# Reading a nanobody interface with the molybdopterin synthase sulfur carrier subunit

The target is the sulfur carrier subunit of molybdopterin synthase, a small protein that donates sulfur during molybdenum cofactor synthesis. The site spans its strands, neighbouring loops and a few helical residues, mixing hydrophobic and charged side chains.

Target sequence: MPKVTVRYWAAAKAAAGVAEEPFDAATLAEALDAVRERHPGELTRVLRRCSFLIDGDPVGTRGHETVRLADGGTVEVLPPFAGG

Starting nanobody sequence: EVQLVESGGGLVQPGGSLTLSCAASGFISSFNIAAWYRQAPGKKRELVAGVMGETDINYMDSVKGRFTISRDNAKNSVYLQMNSLRAEDTAVYYCAAIRMPSRPVVYTYWGQGTLVTVSS

Co-folded model of the target and the binder:
Amino acid sequence: MPKVTVRYWAAAKAAAGVAEEPFDAATLAEALDAVRERHPGELTRVLRRCSFLIDGDPVGTRGHETVRLADGGTVEVLPPFAGG
Amino acid sequence: EVQLVESGGGLVQPGGSLTLSCAASGFISSFNIAAWYRQAPGKKRELVAGVMGETDINYMDSVKGRFTISRDNAKNSVYLQMNSLRAEDTAVYYCAAIRMPSRPVVYTYWGQGTLVTVSS
């Protein structure tokens, strides 16, 4: 199972209560499921409005289950900017 | 159409300091995040530091307390002050600008990189 870091920005960071945390996940869908499980409240609600980067590269409209993660990879969680 | 140009890389001894600069061809203030990434040989590209808006800053854990990111919107520039450098900081450092016009659309613009070598 790849070990990845999920990093939170702005409203997502506030909702998570930490800037980043580790997860074991093979796909973005698995990582986000694990995030929701650990943070079932406000962060789960914020995630519905977020965009994501994998190692700096946009995920875009790809299905999250098709986005594979590598060991040592990073997922950036980007909520809407300026009241998005 | 957006160009980012890094400068300030070089060879430095452990414990030394460098300041990286990134000049943007567009308004850096129009980007949601300004950031520095790095990539060492054989490793994945990793976020070193970034600022979202004016005040939301993230640093990777291993650089906290040693590196400081700043942006100067008037000069259309982003800086990375690197102090107490270590051999493990050796990498090509990339400036990045990230724009999020509407969910889930994100654009990441990259500079060409500046090499930092920390070696005695």

Numbering runs sequentially along each chain and follows no antibody scheme. Each step alters the parent, meaning the best design so far, and is compared with it. Every structure and binding verdict here is computed rather than measured.

## Step 1: N32L/D56N

Problem: The binder's Asn32, in CDR1, rests against target Phe81. Its Asp56, in CDR2, contacts target Ala10 and forms a salt bridge with target Lys13. Assume N32L/D56N is introduced. Is binding predicted to drop?

Solution: No, it is predicted to stay level, and the parent stands. Leu32 still meets Phe81, while Asn56 keeps Ala10 but loses the salt bridge. That bridge may be dispensable, although paired changes can mask each other.

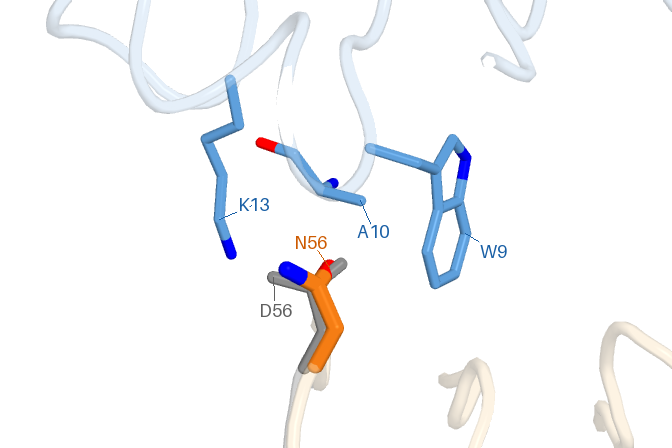
D56N, with the old side chain gray, the new one orange, and target Trp9, Ala10 and Lys13 blue. Dashes in these pictures mark polar contacts in a single prediction; only those that persist from model to model count as bonds in the text.

## Step 2: G50W

Problem: Gly50, in CDR2, only grazes target Trp9. What does G50W do to target engagement?

Solution: Engagement is predicted to be far weaker, so the change is dropped. No reliable pose emerges to show new contacts. A plausible inference is that the bulky indole has no room where glycine sits.

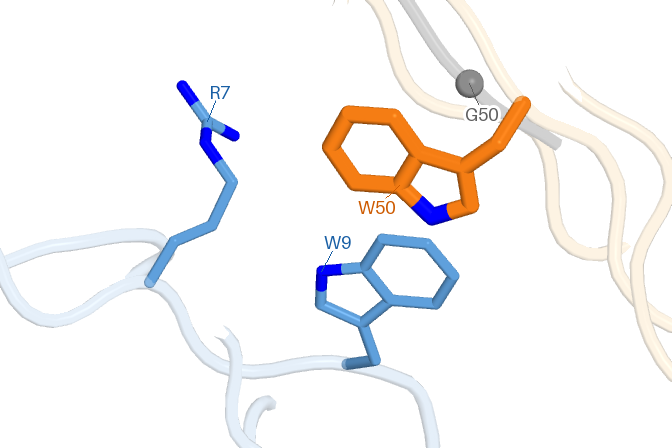
G50W beside target Arg7 and Trp9.

## Step 3: N58Q

Problem: Asn58, in CDR2, lies against the target's Arg7 and Trp9 and hydrogen-bonds to its Lys13 and Tyr8 backbone. How does the N58Q variant bind compared with the parent?

Solution: It is predicted to bind much as the parent does and is not kept. Gln58 trades the Lys13 hydrogen bond for one to Arg7, so gains and losses may cancel.

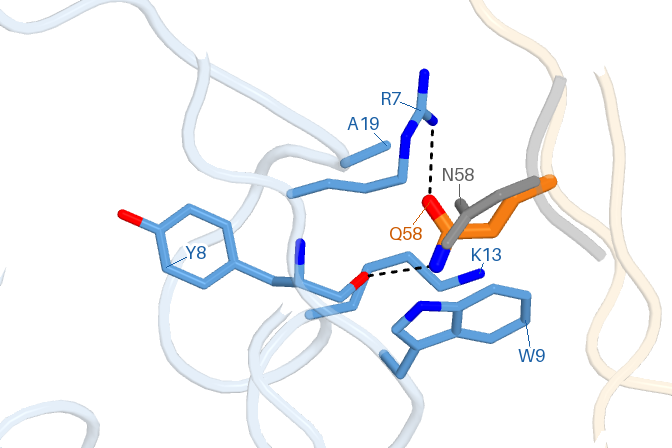
N58Q among target Arg7, Tyr8, Trp9, Lys13 and Ala19.

## Step 4: Y59L

Problem: Tyr59, in CDR2, hardly reaches target Glu20. Does Y59L improve complementarity at the interface?

Solution: Yes, predicted binding improves, and this variant becomes the parent. Leu59 makes a backbone hydrogen bond to target Arg7. Binder Asn58 switches a hydrogen bond from target Lys13 to Arg7, and framework Tyr37 meets target Glu76. Because leucine's new bond uses the backbone, the smaller side chain probably helps indirectly, by letting this stretch settle against the target strand.

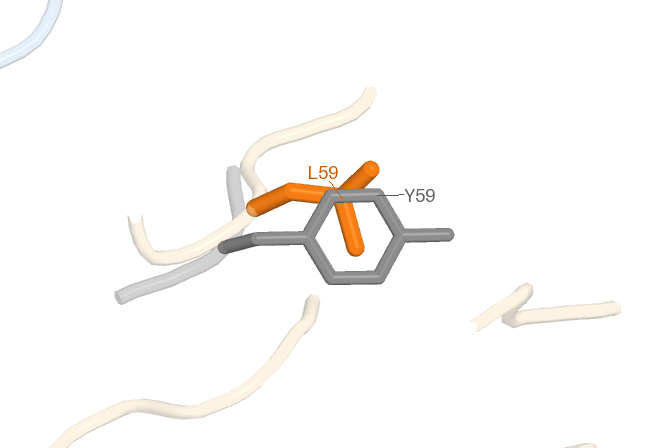
Y59L, with no target residue close enough to draw.

## Step 5: T108V

Problem: Thr108, in CDR3, hydrogen-bonds to the target's Gly56 backbone and leans on its Pro58. True or false: T108V changes binding very little.

Solution: False; modelled binding improves, and T108V joins Y59L in the parent. Val108 gives up the hydrogen bond but stays against Pro58. Valine has threonine's shape with a methyl replacing the hydroxyl, which suggests that a nonpolar surface beside the proline ring is worth more than that bond.

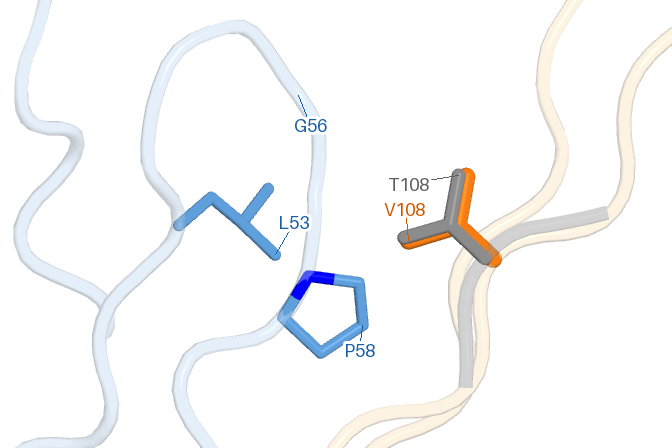
T108V near target Leu53, Gly56 and Pro58.

## Step 6: D56E/V106G

Problem: Binder Asp56 touches target Ala10 and pairs with target Lys13. Val106, in CDR3, nestles against the target's Leu53, Pro58 and Leu78. Summarise the binding consequence of D56E/V106G.

Solution: Predicted binding is greatly reduced, and the parent stays. Glu56 preserves the packing and the salt bridge, whereas Gly106 retains only a glancing touch on Pro58. Lost hydrophobic packing and a floppier loop are likely causes, but neither change is tested alone.

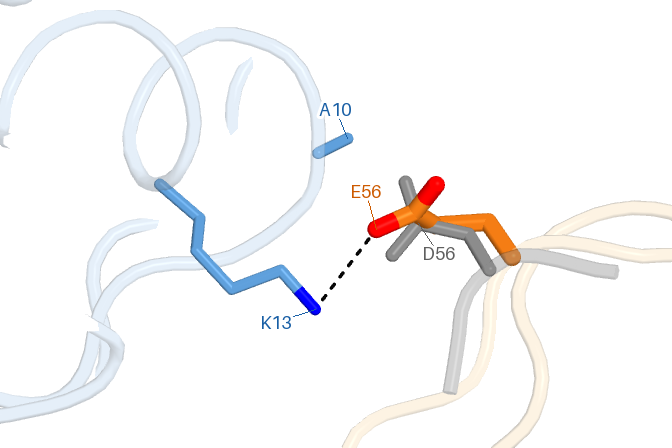
D56E with target Ala10 and Lys13.

## Step 7: I57L

Problem: Ile57, in CDR2, makes a backbone hydrogen bond to target Lys13. Suppose I57L is introduced. Is binding predicted to drop?

Solution: No, it is predicted to hold steady, leaving the parent as it is. Leu57 makes the same bond, as we might expect when the contact belongs to the main chain.

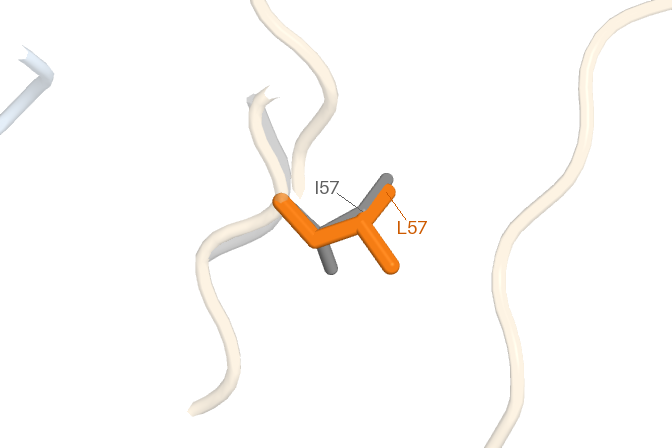
I57L, with no target residue near enough to appear.

## Step 8: P104L

Problem: Pro104, in CDR3, sits against the target loop at Gly60 and Thr61. Predict the consequence of P104L for engagement.

Solution: Essentially no difference is expected, and the parent is retained. Leu104 keeps only Thr61. Binder Arg103 gains a backbone hydrogen bond to target Ser51, while binder Val106 leaves target Leu53 and Leu78. The loop seems to exchange contacts of similar worth.

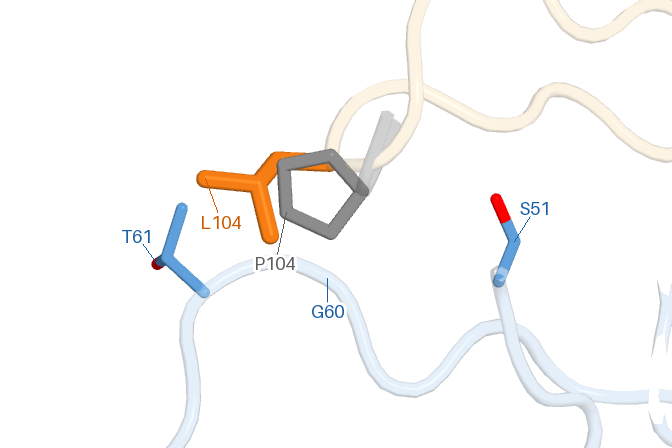
P104L beside target Ser51, Gly60 and Thr61.

## Step 9: V108N

Problem: Val108, in CDR3, rests on target Pro58. Describe how the V108N variant binds compared with the parent.

Solution: It is predicted to bind far more weakly, so valine stays. Asn108 touches Pro58 and restores the hydrogen bond to the target's Gly56 backbone, but framework Tyr37 loses target Glu76 and framework Lys44 loses target Asp55. Threonine and asparagine both make the Gly56 bond and both trail valine. Perhaps it cannot repay the cost of stripping water from a polar group here.

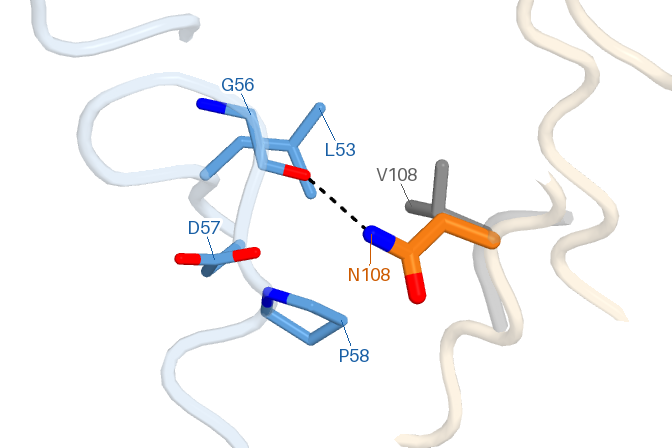
V108N with target Leu53, Gly56, Asp57 and Pro58.

## Step 10: G50L/R103L

Problem: Binder Gly50 scarcely meets target Trp9. Arg103, in CDR3, lies along the target's Arg49 and Cys50 and hydrogen-bonds to its backbone at Arg48 and Cys50. Does G50L/R103L improve complementarity?

Solution: No, computed binding worsens sharply, and the pair is discarded. Leu50 presses on Trp9, but binder Ile33 loses that ring and binder Tyr37 loses target Glu76. Leu103 keeps the packing without the hydrogen bonds. Crowding at position 50 would agree with G50W, though this step cannot separate the two changes.

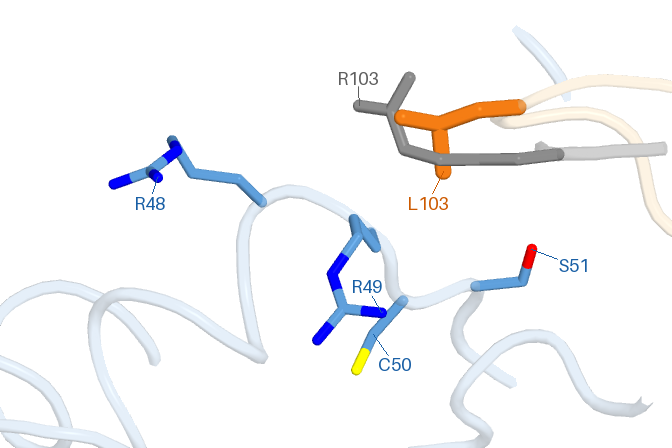
R103L against target Arg48, Arg49, Cys50 and Ser51.

## Step 11: N58S/R103I

Problem: Binder Asn58 contacts the target's Trp9 and Tyr8 backbone, and binder Arg103 holds the target stretch from Arg48 to Cys50. True or false: N58S/R103I changes binding very little.

Solution: True, according to the prediction, so the parent remains. Ser58 keeps Trp9 and bonds to target Arg7 instead of Tyr8. Ile103 meets target Arg49 and Pro80 without arginine's hydrogen bonds. Those bonds appear replaceable, which adds to the suspicion about Leu50 in the previous step.

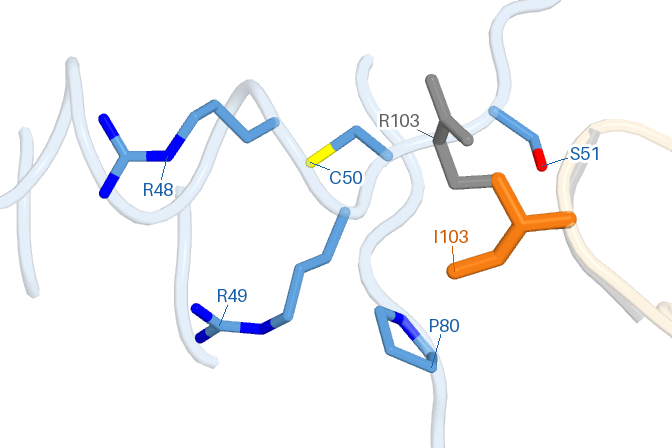
R103I among target Arg48, Arg49, Cys50, Ser51 and Pro80.

## Step 12: N58S

Problem: Asn58, in CDR2, again starts on the target's Trp9 and Tyr8 backbone. Summarise the binding consequence of N58S alone.

Solution: Predicted binding is about unaltered, and asparagine is retained. Ser58 again bonds to target Arg7, as does the backbone of framework Leu47. Asparagine, glutamine and serine all seem able to find a polar partner here while staying on Trp9.

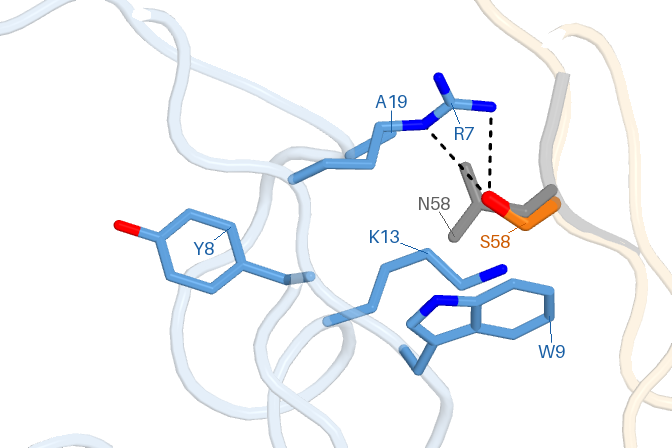
N58S with target Arg7, Tyr8, Trp9, Lys13 and Ala19.

## Step 13: N32I

Problem: Asn32, in CDR1, touches target Phe81. Assume N32I is made. Is binding predicted to drop?

Solution: No, it is predicted to stay level, and the parent carries on. Ile32 also touches Phe81. A greasy side chain ought to suit an aromatic ring, so the lack of gain suggests that this contact contributes little.

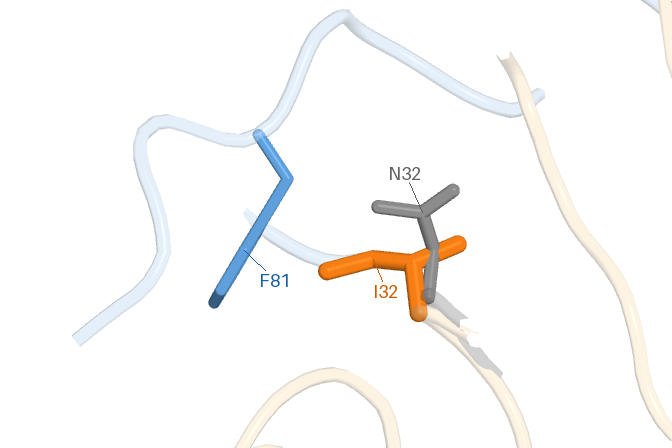
N32I next to target Phe81.

## Step 14: N32D

Problem: N32D puts a negative charge where binder Asn32 meets target Phe81. What follows for target engagement?

Solution: Engagement is predicted to be about the same, and the change is not adopted. Asp32 keeps the Phe81 contact. Tolerance of both charged and hydrophobic residues suggests a position partly exposed to water.

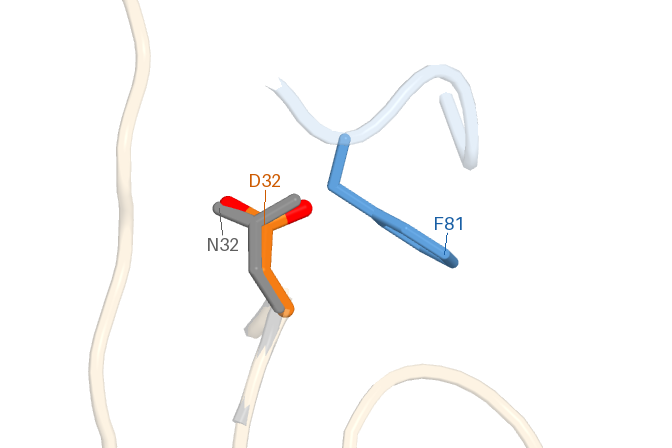
N32D next to target Phe81.

## Step 15: N32M

Problem: N32M replaces the same CDR1 asparagine, on target Phe81, with a longer, flexible side chain. How does this variant bind compared with the parent?

Solution: It is predicted to bind more weakly and is set aside. Met32 contacts Phe81, but binder Met52 loses that ring and picks up target Ala10. Since isoleucine is tolerated, as is leucine in a pair, hydrophobicity is an unlikely culprit. Methionine's reach may instead displace Met52.

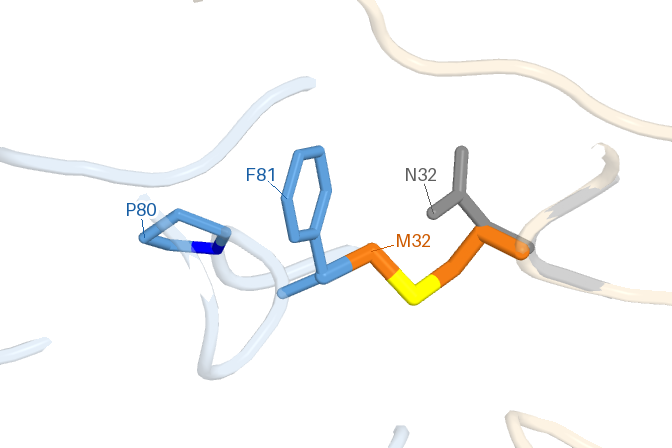
N32M near target Pro80 and Phe81.

## Step 16: G53H/I98M

Problem: Gly53, in CDR2, just brushes target Phe81, and Ile98, in CDR3, just brushes target Leu53. Does G53H/I98M improve complementarity?

Solution: No, modelled binding is essentially unchanged, and so is the parent. His53 now rests on Phe81 and Met98 on target Leu53, but binder Met52 again loses Phe81. The added packing may merely offset that loss.

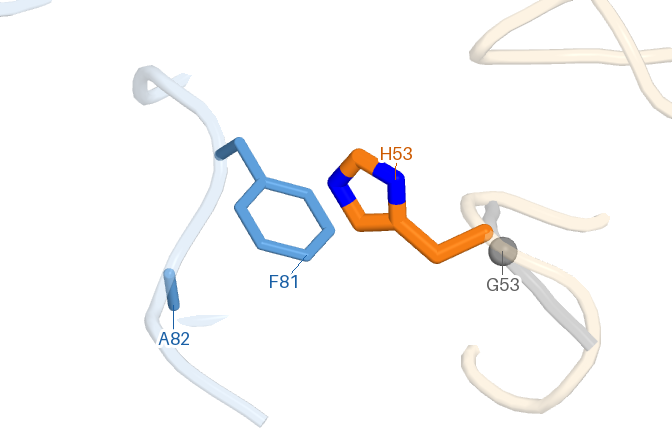
G53H beside target Phe81 and Ala82.

## Step 17: I57L/P104L

Problem: Binder Ile57 bonds through its backbone to target Lys13, and binder Pro104 touches target Gly60 and Thr61. True or false: I57L/P104L changes binding very little.

Solution: False; predicted binding improves, and both changes are kept. Leu57 holds its bond, and CDR3 rearranges its contacts as in step 8. Framework Leu47 also gains a backbone hydrogen bond to target Arg7, but that bond appears with N58S too, without benefit. Two individually negligible effects may add up; the contacts do not settle the reason.

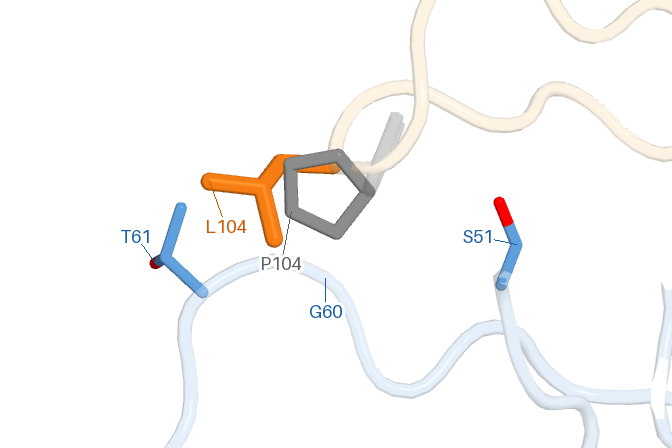
P104L with target Ser51, Gly60 and Thr61.

## The best design and what this target wants

The best design carries I57L/Y59L/P104L/T108V. Its interface is confidently modelled, and its predicted binding ranks far above that of the start.

Final sequence: EVQLVESGGGLVQPGGSLTLSCAASGFISSFNIAAWYRQAPGKKRELVAGVMGETDLNLMDSVKGRFTISRDNAKNSVYLQMNSLRAEDTAVYYCAAIRMPSRLVVYVYWGQGTLVTVSS

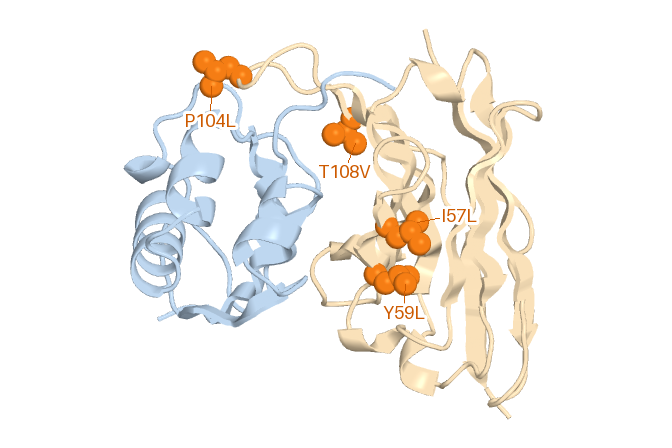
The whole final complex, with the target pale blue, the binder pale orange, and side chains that differ from the start as orange spheres.

In the model, binder Ile33, Leu47, Met52 and Asn58 gather around target Trp9, with Met52 also reaching target Phe81. The framework adds polar contacts, Tyr37 to target Glu76 and Arg45 to target Asp57, while CDR3 covers target Pro58 with Val106 and Val108. The framework residues, Ile33 and Met52 are never varied, so their importance is inferred from contacts.

On the binder, the predictions favor a compact nonpolar valine at 108, leucine over tyrosine at 59, and leucines at 57 and 104 together. They also favor keeping Gly50 beside target Trp9 and, on the evidence of a paired change, Val106. Position 58 accepts several neutral polar side chains, 103 accepts isoleucine alongside N58S, and 32 accepts everything tried except methionine.

The predictions argue against bulk at 50, a polar side chain at 108, and the D56E/V106G pair. Overall, they favor nonpolar cover for target Pro58 and room around target Trp9, and they do not reward a hydrogen bond simply for being there.